Student: The target is a toxin from Verrucomicrobiota, or possibly one domain of it: MARVVYSNAAKTDLVEIWDYISADSQRQADRLLEKFRAKLEHLAKWNTLGRPRPEFGKDCRSYPFGKYCFFFRPVDDGIEVIRVIHSARDLDQIDFPE

The starting antibody Fv is: VH: QVQLVQSGAEVKKPGASVKVSCKASGYTSTYYLVNWVRQAPGQGLEWIGVILTVLDITWLDQKFKDRVTITVDKSTSTAYMELSSLRSEDTAVYYCARKSPSNYYFLYWGQGTLVTVSS VL: EIVLTQSPATLSLSPGERATLSCRASESLEDDGDTYLNWFQQKPGQPPKLLIHAASNLASGVPSRFSGSGSGTDFTLTISSLEPEDFAVYFCQQSNILPYTFGGGTKVEIK

This is the structural model for those sequences.
């Protein structure tokens, strides 16, 4: 079974995204993160999807999803999610952990 | 409207485990973002970790990562924090907490669960 | 991890006096135009109660004698004229970066 693991930075990103959206609607925050989960599970299954982003780390790939972008790398049997970033943010200002 | 109700006080021996429950009433979502915080007698507050249930992820403070498991039973809308390999310094009141709609601060707190670890 | 240092540890005052409590963060609590510093009051046997969020915004139902100020790494909670119910422990807390952290507290006690 393909697995999705999260870096500490990605976990922080996701908690903050849920917190931000839930200020307006907890149901909308839950629904968005359910869609994130489904897409990330798909990417874990097909872990060569997305655009290569070697400037952000070895084997890093990006995949846009709505107003967000997933940054991840393939691992044994799945992916490691590195960051989840709002598309309006300046990527040059964002730290990508190794 | 949101109330967090925790399980009752526990007395444990060193080396045992304790599992504290936290149930939200009035909360309609099947998904939680629940924080856990503890306070030793006469001491300050110490954040333990958070669970984001929709993605089945937990973020644990480094000092707890090997001894704490945070889970949710979705069928009962109940969060759990389990602390293993208990020591006397783990004697504390354990709180579950949830942020307000603005999500910048902890507005909703459980009543606290006293865990006493004594030989 | 962001360390919050509160001073003084104990503040011995009489009712009617002004209390000034300090919280210093090891790194900035500003992000994207928001300030992630909160103040809590705690009385014995009770969970913490929110007083101030975003450094300066009074929480609902909190008396106007409480005020917060500061930015970056230096923050202050002020109680303009102490009432008997204000003798308690006060904590600052940051919610900018996981793990979230609390200051060690300032006990405001009767002189």
């Amino acid at each position: 079974m393909a697995r999705v693991v999260y870096s500490n930075a990605a976990k922080t990103d996701l908690v903050e995204i849920w917190d931000y959206i839930s200020a307006d609607s907890q149901r909308q925050a839950d629904r968005l993160l359910e869609k994130f989960r489904a897409k990330l599970e798909h990417l874990a299954k097909w872990n060569t999807l997305g655009r290569p982003r070697p400037e952000f780390g070895k084997d890093c790939r990006s995949y846009p999803f709505g107003k967000y972008c997933f940054f991840f790398r393939p691992v044994d049997d799945g992916i490691e999610v590195i960051r989840v970033i709002h598309s309006a943010r300046d990527l040059d200002q964002i730290d990508f952990p190794e | 409207q949101v109330q967090l109700v925790q399980s009752g006080a526990e007395v444990k021996k060193p080396g045992a485990s304790v599992k504290v429950s936290c149930k939200a009433s009035g909360y309609t979502s099947t998904y939680y973002l629940v924080n856990w915080v503890r306070q030793a007698p006469g001491q300050g507050l110490e954040w333990i970790g958070v669970i984001l249930t929709v993605l089945d992820i937990t973020w644990l403070d480094q000092k707890f990562k090997d001894r704490v498991t945070i889970t949710v039973d979705k069928s009962t809308s109940t969060a759990y924090m389990e602390l293993s390999s208990l020591r006397s310094e783990d004697t504390a009141v354990y709180y579950c907490a949830r942020k307000s709609p603005s999500n910048y601060y902890f507005l909703y707190w459980g009543q606290g669960t006293l865990v006493t670890v004594s030989s | 991890e962001i360390v919050l240092t509160q001073s003084p540890a104990t503040l011995s005052l009489s009712p009617g006096e002004r209390a000034t409590l300090s919280c210093r963060a090891s790194e900035s609590l500003e992000d994207d135009g928001d300030t992630y510093l909160n103040w809590f009051q705690q009385k014995p046997g009770q969970p913490p109660k929110l007083l101030i969020h975003a450094a300066s915004n009074l929480a609902s139902g909190v008396p106007s004698r409480f005020s917060g100020s500061g930015s970056g790494t230096d923050f202050t909670l002020t109680i303009s004229s102490l009432e008997p119910e204000d003798f308690a422990v006060y904590f600052c807390q940051q919610s900018n970066i996981l793990p979230y952290t609390f200051g060690g507290g300032t006990k405001v006690e009767i002189k």

How does it sit?

Tutor: All structures and outcomes here are computed, not measured, with each effect judged by comparing modelled interfaces. Numbering is sequential along each chain. H: marks the heavy chain, L: the light, and unprefixed residues are the target's.

The Fv lies against a mostly helical face. In CDR-H2, H:Leu52, H:Val54, H:Leu55 and H:Ile57 cover a patch that includes Leu14, Val15, Trp18 and Leu33, and H:Trp59 hydrogen-bonds to Thr12. CDR-H1 reaches Trp18, Asp30 and Glu34, H:Lys99 in CDR-H3 forms a salt bridge with Asp19, and CDR-L3 rests on Thr12 and Val15. This design is our first reference, meaning the best so far.

Student: What happens with H:Tyr27Gln and L:Leu98Val? The tyrosine grazes Gln26, and the leucine packs on Thr12 and Val15.

Tutor: Predicted affinity decreases. The model finds no reliable pose, so the new contacts are unknown. Valine may be too short to reach the helix, but either swap could be responsible.

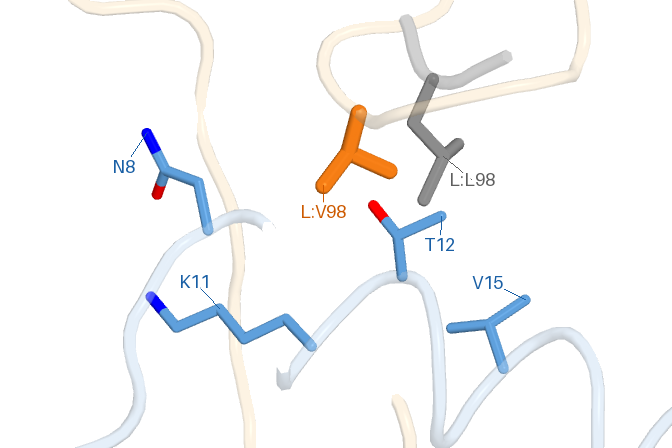
L:Leu98Val near Thr12 and Val15, with the old side chain gray, the new one orange and target residues blue. Dashes in these pictures mark polar contacts in a single prediction; the text counts only contacts that most of the models share.

Student: And H:Tyr27Gly with H:Leu55Phe? That leucine lies against Leu14, Leu33 and Arg37.

Tutor: This is a poorer predicted binder, again without a dependable pose. A rigid ring might crowd the leucine's site, or losing the tyrosine might loosen CDR-H1.

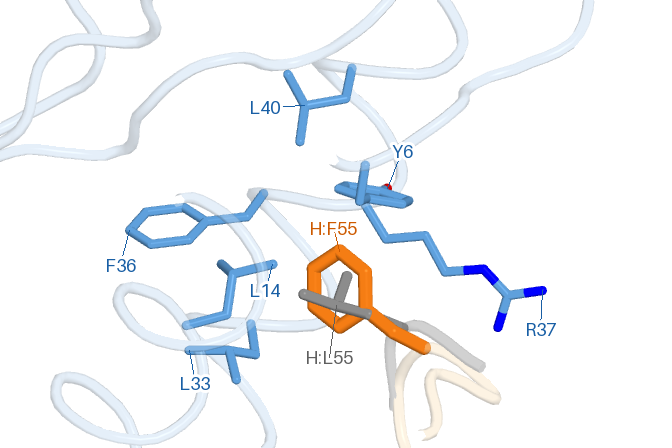
H:Leu55Phe with Leu14, Leu33 and Arg37.

Student: Take H:Leu33Ile and H:Thr58Ile. The leucine touches Val15 and Trp18, and the threonine makes a backbone hydrogen bond to Lys11.

Tutor: The design comes out behind in the prediction. Its placement is uncertain, so contacts cannot tell us which swap matters.

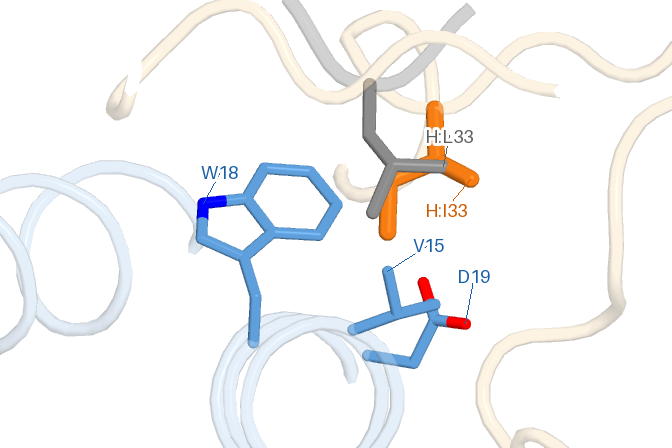
H:Leu33Ile beside Val15, Trp18 and Asp19.

Student: Suppose H:Leu33Ile comes with H:Leu52Phe and L:Asn96Glu. Both leucines pack on Val15 and Trp18, while the asparagine brushes Glu16.

Tutor: Predicted affinity decreases sharply, and no convincing pose emerges. Reshaping both leucines may spoil the fit, and the glutamate could repel Glu16. The starting design remains the reference.

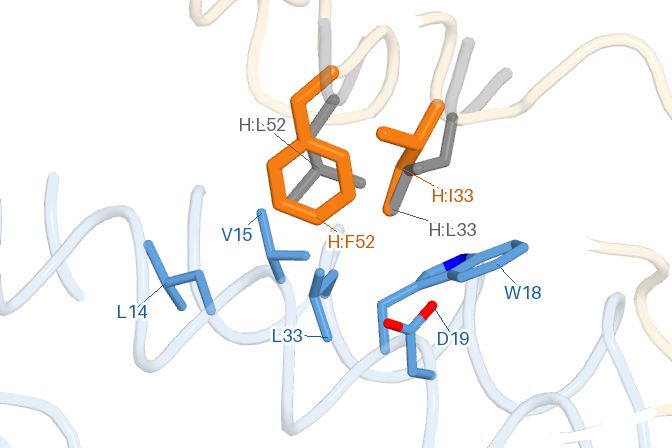
H:Leu52Phe and H:Leu33Ile around Val15 and Trp18.

Student: What about H:Val54Ile and L:Tyr100Arg? The valine packs on Leu33 and Glu34, with a backbone hydrogen bond to Arg37. The tyrosine hardly reaches Val15.

Tutor: That is a far better predicted binder and becomes the reference. H:Ile54 extends the packing to Asp30, though the Arg37 bond is absent in this model, and L:Arg100 forms salt bridges with Glu16 and Asp19. H:Lys99 also bonds to the Asp19 backbone, and H:Pro101 meets Gln26. A positive charge beside those acids and a fuller aliphatic side chain both plausibly help, but their shares are unknown.

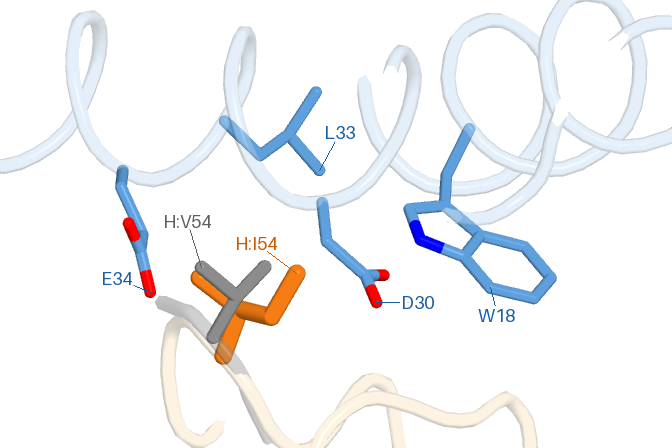
H:Val54Ile with Asp30, Leu33 and Glu34.

Student: How do H:Tyr31Pro and H:Tyr105Leu fare? The first tyrosine lies on Asp30 and Glu34, the second on Asp19.

Tutor: Predicted affinity is essentially unchanged, so the reference stands. Neither new residue keeps a lasting contact, and H:Pro101 leaves Gln26. However, H:Tyr32 settles against Trp18 and Asp30, which may compensate.

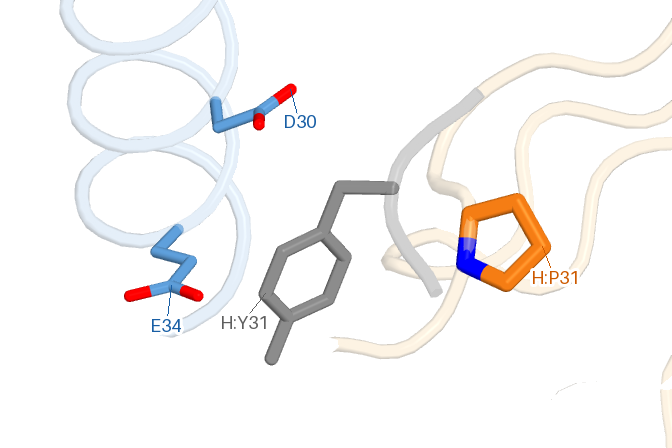
H:Tyr31Pro near Asp30 and Glu34.

Student: Consider H:Ile54Leu, H:Leu55Ser and H:Ile57Phe. In order, the old residues cover Asp30, Leu33 and Glu34; Leu14, Leu33 and Arg37; and Tyr6, Lys11 and Leu14.

Tutor: The design falls far behind in the prediction and has no trustworthy pose. Serine removes hydrophobic surface while its neighbours change shape, which probably disrupts the close fit of CDR-H2.

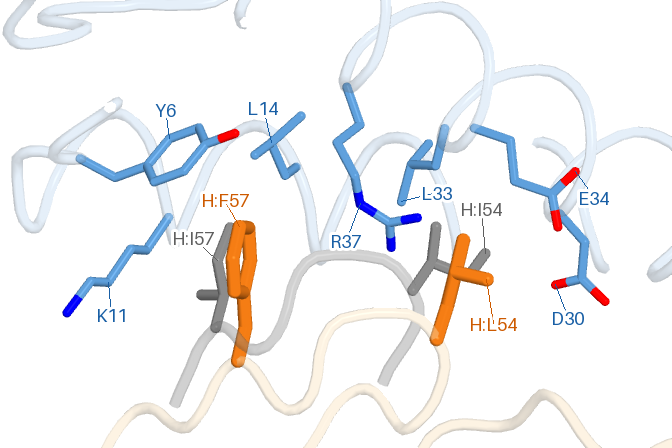
H:Ile54Leu and H:Ile57Phe with Tyr6, Leu14, Leu33 and Arg37.

Student: What does H:Ser102Asn do alone? The serine just skims Ala23.

Tutor: The prediction stays about level, and the swap is not kept. Asparagine only skims Gln26, apparently trading one marginal contact for another.

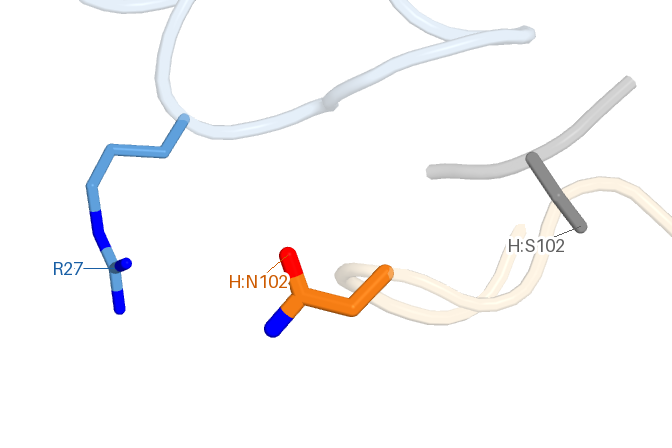
H:Ser102Asn near Arg27, with the old binder laid onto the new pose.

Student: And H:Tyr32Lys with H:Ile54Pro? In the reference, the tyrosine lightly touches Trp18 and Gln26, and the isoleucine spans Asp30, Leu33 and Glu34.

Tutor: Predicted affinity decreases steeply. H:Lys32 packs on Trp18 and forms a salt bridge with Asp30, but H:Pro54 packs only on Leu33, with a backbone bond to Arg37. The lost packing or proline's constraint on the loop may outweigh the new charge pair.

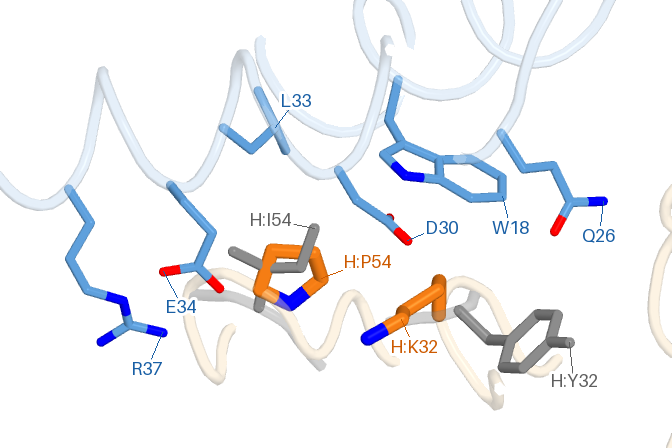
H:Ile54Pro and H:Tyr32Lys with Trp18, Asp30 and Leu33.

Student: Take H:Tyr31Val, H:Tyr105Lys and L:Leu98Tyr. The tyrosines still contact Asp30, Glu34 and Asp19, and the leucine Thr12 and Val15.

Tutor: They give a poorer predicted binder. H:Val31 packs on Trp18 and Asp30, H:Lys105 finds no stable partner, and L:Tyr98 keeps only Val15. H:Trp59 gains packing on Asn8 but loses its Thr12 bond, while H:Leu52 leaves Leu14 and H:Pro101 leaves Gln26. Since both tyrosines were replaced earlier without net cost, the bulky ring near Thr12 is a suspect, though an unproven one.

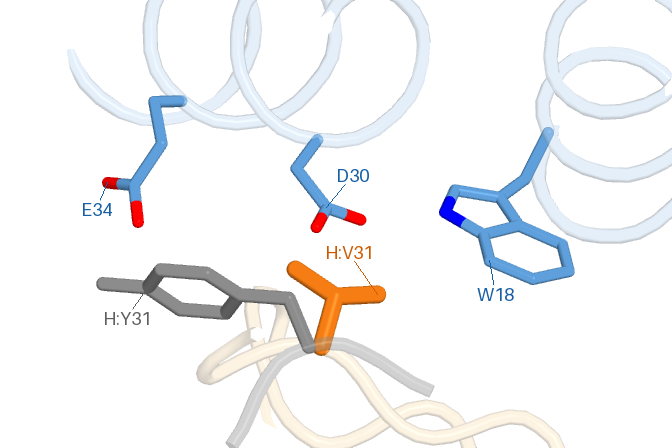
H:Tyr31Val with Trp18, Asp30 and Glu34.

Student: What about H:Ser29Glu and L:Ile97Lys? The serine now barely reaches Gln26 and Asp30, and the isoleucine grazes Glu16.

Tutor: Predicted affinity increases, making this the reference. H:Glu29 packs on Gln26, while L:Lys97 still only grazes Glu16. The glutamate's reach may help, as may a positive charge near the acidic patch, although the lysine forms no salt bridge.

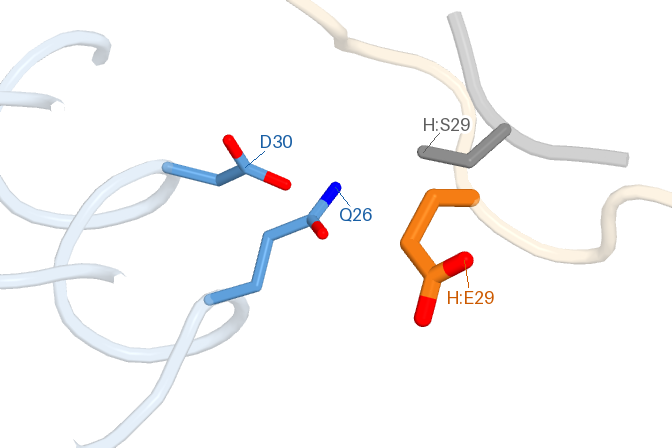
H:Ser29Glu beside Gln26 and Asp30.

Student: How about H:Ile54Thr and H:Pro101Gly? The isoleucine has its usual packing plus the backbone bond to Arg37, and the proline rests on Gln26.

Tutor: Predicted affinity holds roughly steady, and the reference is retained. H:Thr54 preserves those contacts and adds a hydrogen bond to Asp30. H:Gly101 only brushes Ser22 and Gln26, while H:Tyr32 gains packing on Asp30. Threonine branches at the beta carbon, like valine and isoleucine, so that shape may suit the site.

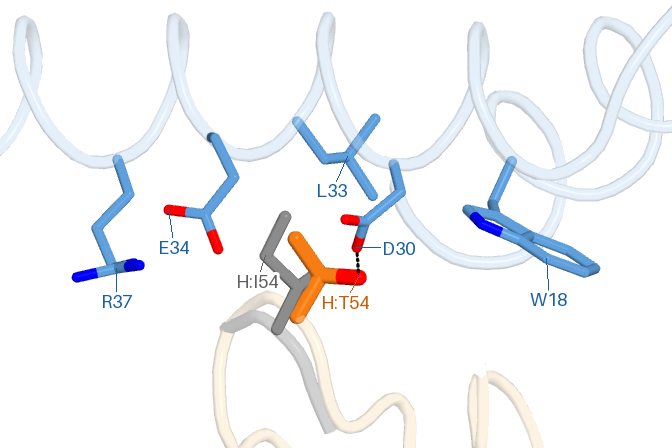
H:Ile54Thr with Asp30, Leu33, Glu34 and Arg37.

Student: And if the same residues, with the same contacts, change by H:Ile54Pro and H:Pro101Thr?

Tutor: That design comes out behind in the prediction. H:Thr101 keeps the Gln26 contact, but H:Pro54 again gives up Asp30 and Glu34, and L:Arg100 loses its salt bridge to Glu16. The repeated loss of packing points toward the new proline, although it never appears alone.

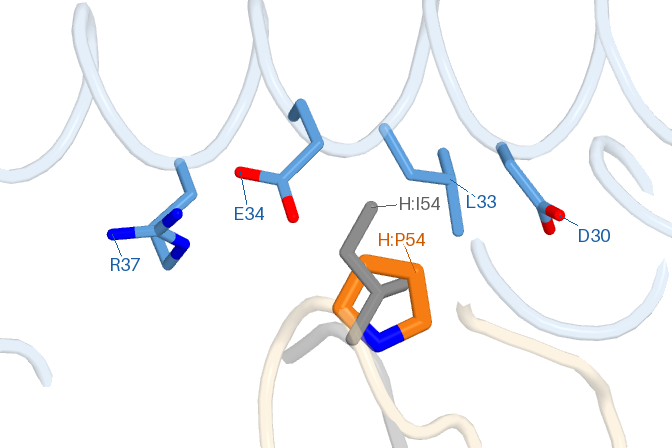
H:Ile54Pro with Asp30, Leu33, Glu34 and Arg37.

Student: What does H:Leu52Ile do by itself? In the reference, this leucine touches Leu14, Val15, Trp18 and Leu33.

Tutor: It makes a much poorer predicted binder. Isoleucine retains Leu14 and Val15 but misses Trp18 and Leu33. The loss spreads along the loop: H:Ile54 loses its Arg37 bond, H:Leu55 leaves Leu33, and H:Ile57 leaves Leu14. The two side chains are isomers, so leucine's particular shape probably seats the whole loop.

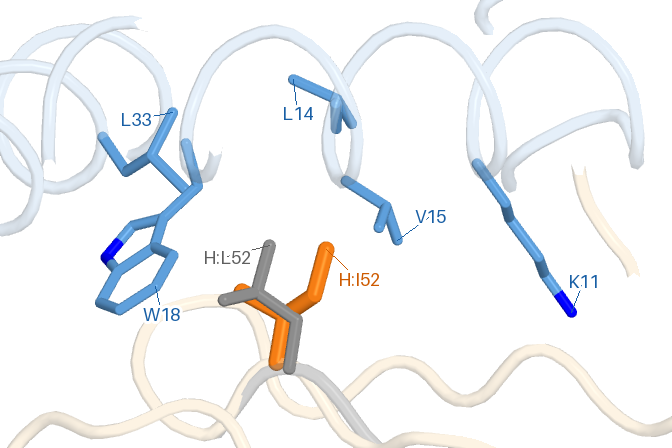
H:Leu52Ile among Leu14, Val15, Trp18 and Leu33.

Student: Consider H:Leu33Thr, H:Ser102Asn and H:Tyr104Arg. The leucine packs on Val15 and Trp18, the serine skims Ser22 and Ala23, and the tyrosine has no consistent contact.

Tutor: This design comes out ahead in the prediction and takes over as the reference. H:Thr33 keeps Trp18, H:Asn102 bonds to the Gln26 backbone, and H:Arg104 packs on Ala23. H:Tyr31 gains a hydrogen bond to Arg37, though H:Leu52 loses Leu33. The asparagine made little difference alone, so the gain probably needs at least one of its companions. Arginine should suit the acidic surface nearby.

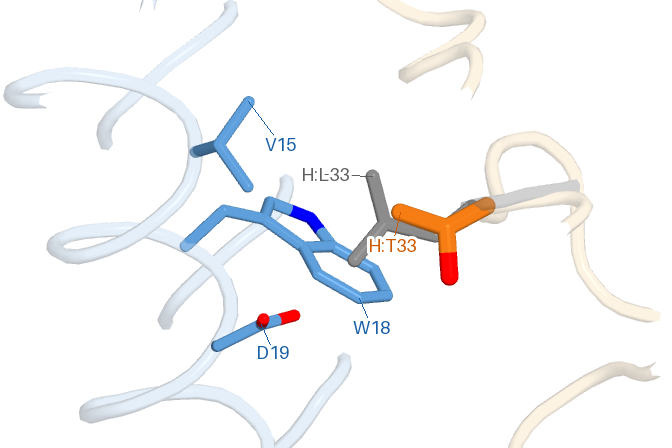
H:Leu33Thr beside Val15, Trp18 and Asp19.

Student: And H:Ser100Gly? That serine has no persistent contact with the target.

Tutor: Predicted affinity increases, and the swap enters the reference. Glycine itself scarcely touches Gln26, but H:Asn102 now packs on Asp24, H:Asn103 bonds backbone to backbone with Ser22, and L:Leu98 gains a backbone bond to Glu16. Glycine permits backbone angles that other residues resist, which may let CDR-H3 settle around the end of the helix.

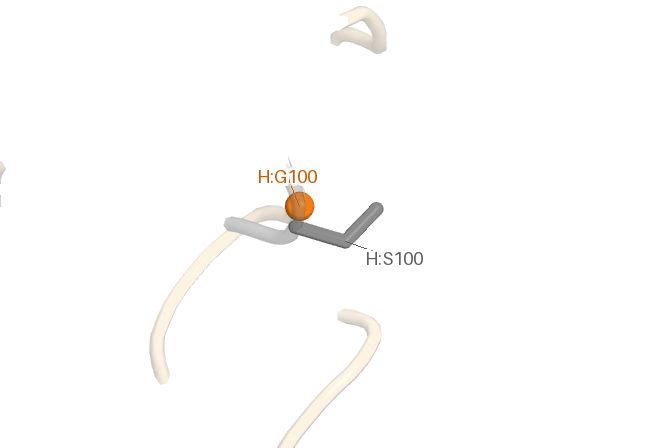
H:Ser100Gly, with no target residue close enough to be drawn.

Student: What about L:Asn96His, where the asparagine brushes Glu16?

Tutor: The prediction shows no clear change, so asparagine stays. Histidine brushes Glu16 just as lightly. The bond between H:Asn103 and Ser22 disappears without evident cost, so that bond alone may not explain the glycine's benefit.

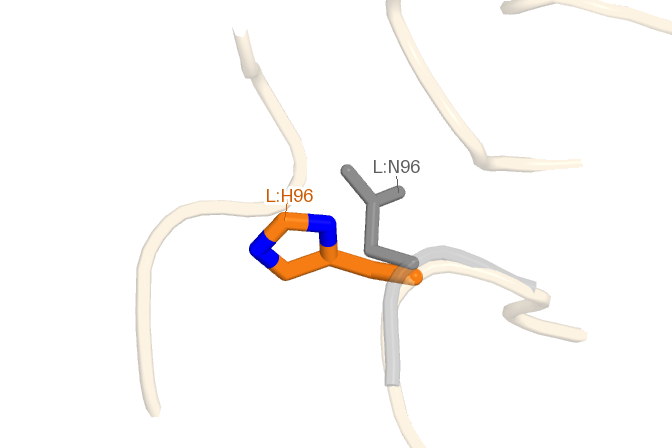
L:Asn96His, with no target residue near enough to be drawn.

Student: How do H:Pro101Val and H:Asn102Gln fare? The proline now barely meets Gln26, while the asparagine packs on Asp24 and bonds to the Gln26 backbone.

Tutor: Predicted affinity decreases. H:Val101 grazes Ser22 and Ala23, and H:Gln102 packs on Ala23 in place of the asparagine's contacts. H:Asn103 loses Ser22, and H:Arg104 loses Ala23. The longer amide or the replaced proline may shift the loop tip.

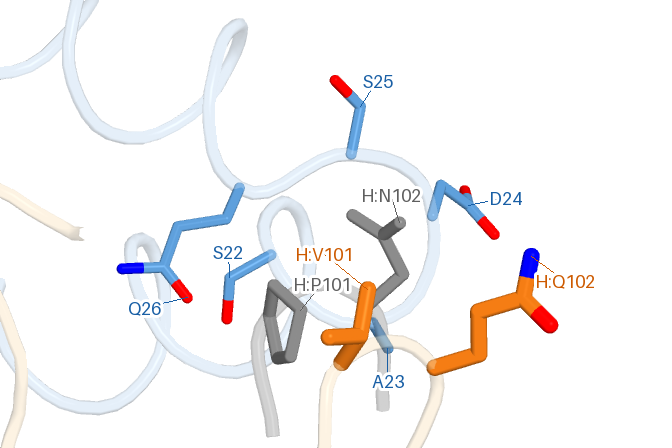
H:Asn102Gln and H:Pro101Val near Ser22, Ala23, Asp24 and Gln26.

Student: Which design is best overall?

Tutor: The reference that gained H:Ser100Gly. It also carries H:Ser29Glu, H:Leu33Thr, H:Val54Ile, H:Ser102Asn, H:Tyr104Arg, L:Ile97Lys and L:Tyr100Arg. It is a far better predicted binder than the start, with a confidently modelled interface.

Its sequence is: VH: QVQLVQSGAEVKKPGASVKVSCKASGYTETYYTVNWVRQAPGQGLEWIGVILTILDITWLDQKFKDRVTITVDKSTSTAYMELSSLRSEDTAVYYCARKGPNNRYFLYWGQGTLVTVSS VL: EIVLTQSPATLSLSPGERATLSCRASESLEDDGDTYLNWFQQKPGQPPKLLIHAASNLASGVPSRFSGSGSGTDFTLTISSLEPEDFAVYFCQQSNKLPRTFGGGTKVEIK

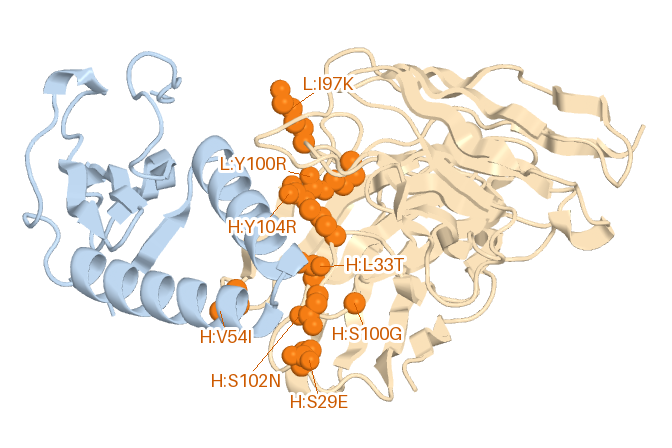
The whole final complex, with the target pale blue, the binder pale orange and side chains that differ from the start as orange spheres.

Student: So what does this target want from a binder?

Tutor: The predictions favor closely fitted aliphatic side chains over Leu14, Val15, Trp18 and Leu33. H:Leu52 has the clearest evidence, supported by H:Leu55, H:Ile57 and a beta-branched residue such as H:Ile54. Beside them, H:Trp59 and L:Leu98 cover Thr12.

They also favor positive charge facing Glu16 and Asp19. In the final model, L:Arg100 forms salt bridges with both, and H:Arg104 with Glu16. In CDR-H3, they favor the flexibility of H:Gly100, with H:Asn102 reaching the Gln26 backbone. H:Tyr31 bonds to Glu34 and Arg37 but seems replaceable, and H:Glu29 packs on Gln26 despite a like charge at nearby Asp30.

The modelled results argue against isoleucine in place of H:Leu52. More tentatively, because these swaps came in groups, they argue against proline in place of H:Ile54, phenylalanine at the CDR-H2 packing positions, resizing L:Leu98 and lengthening H:Asn102.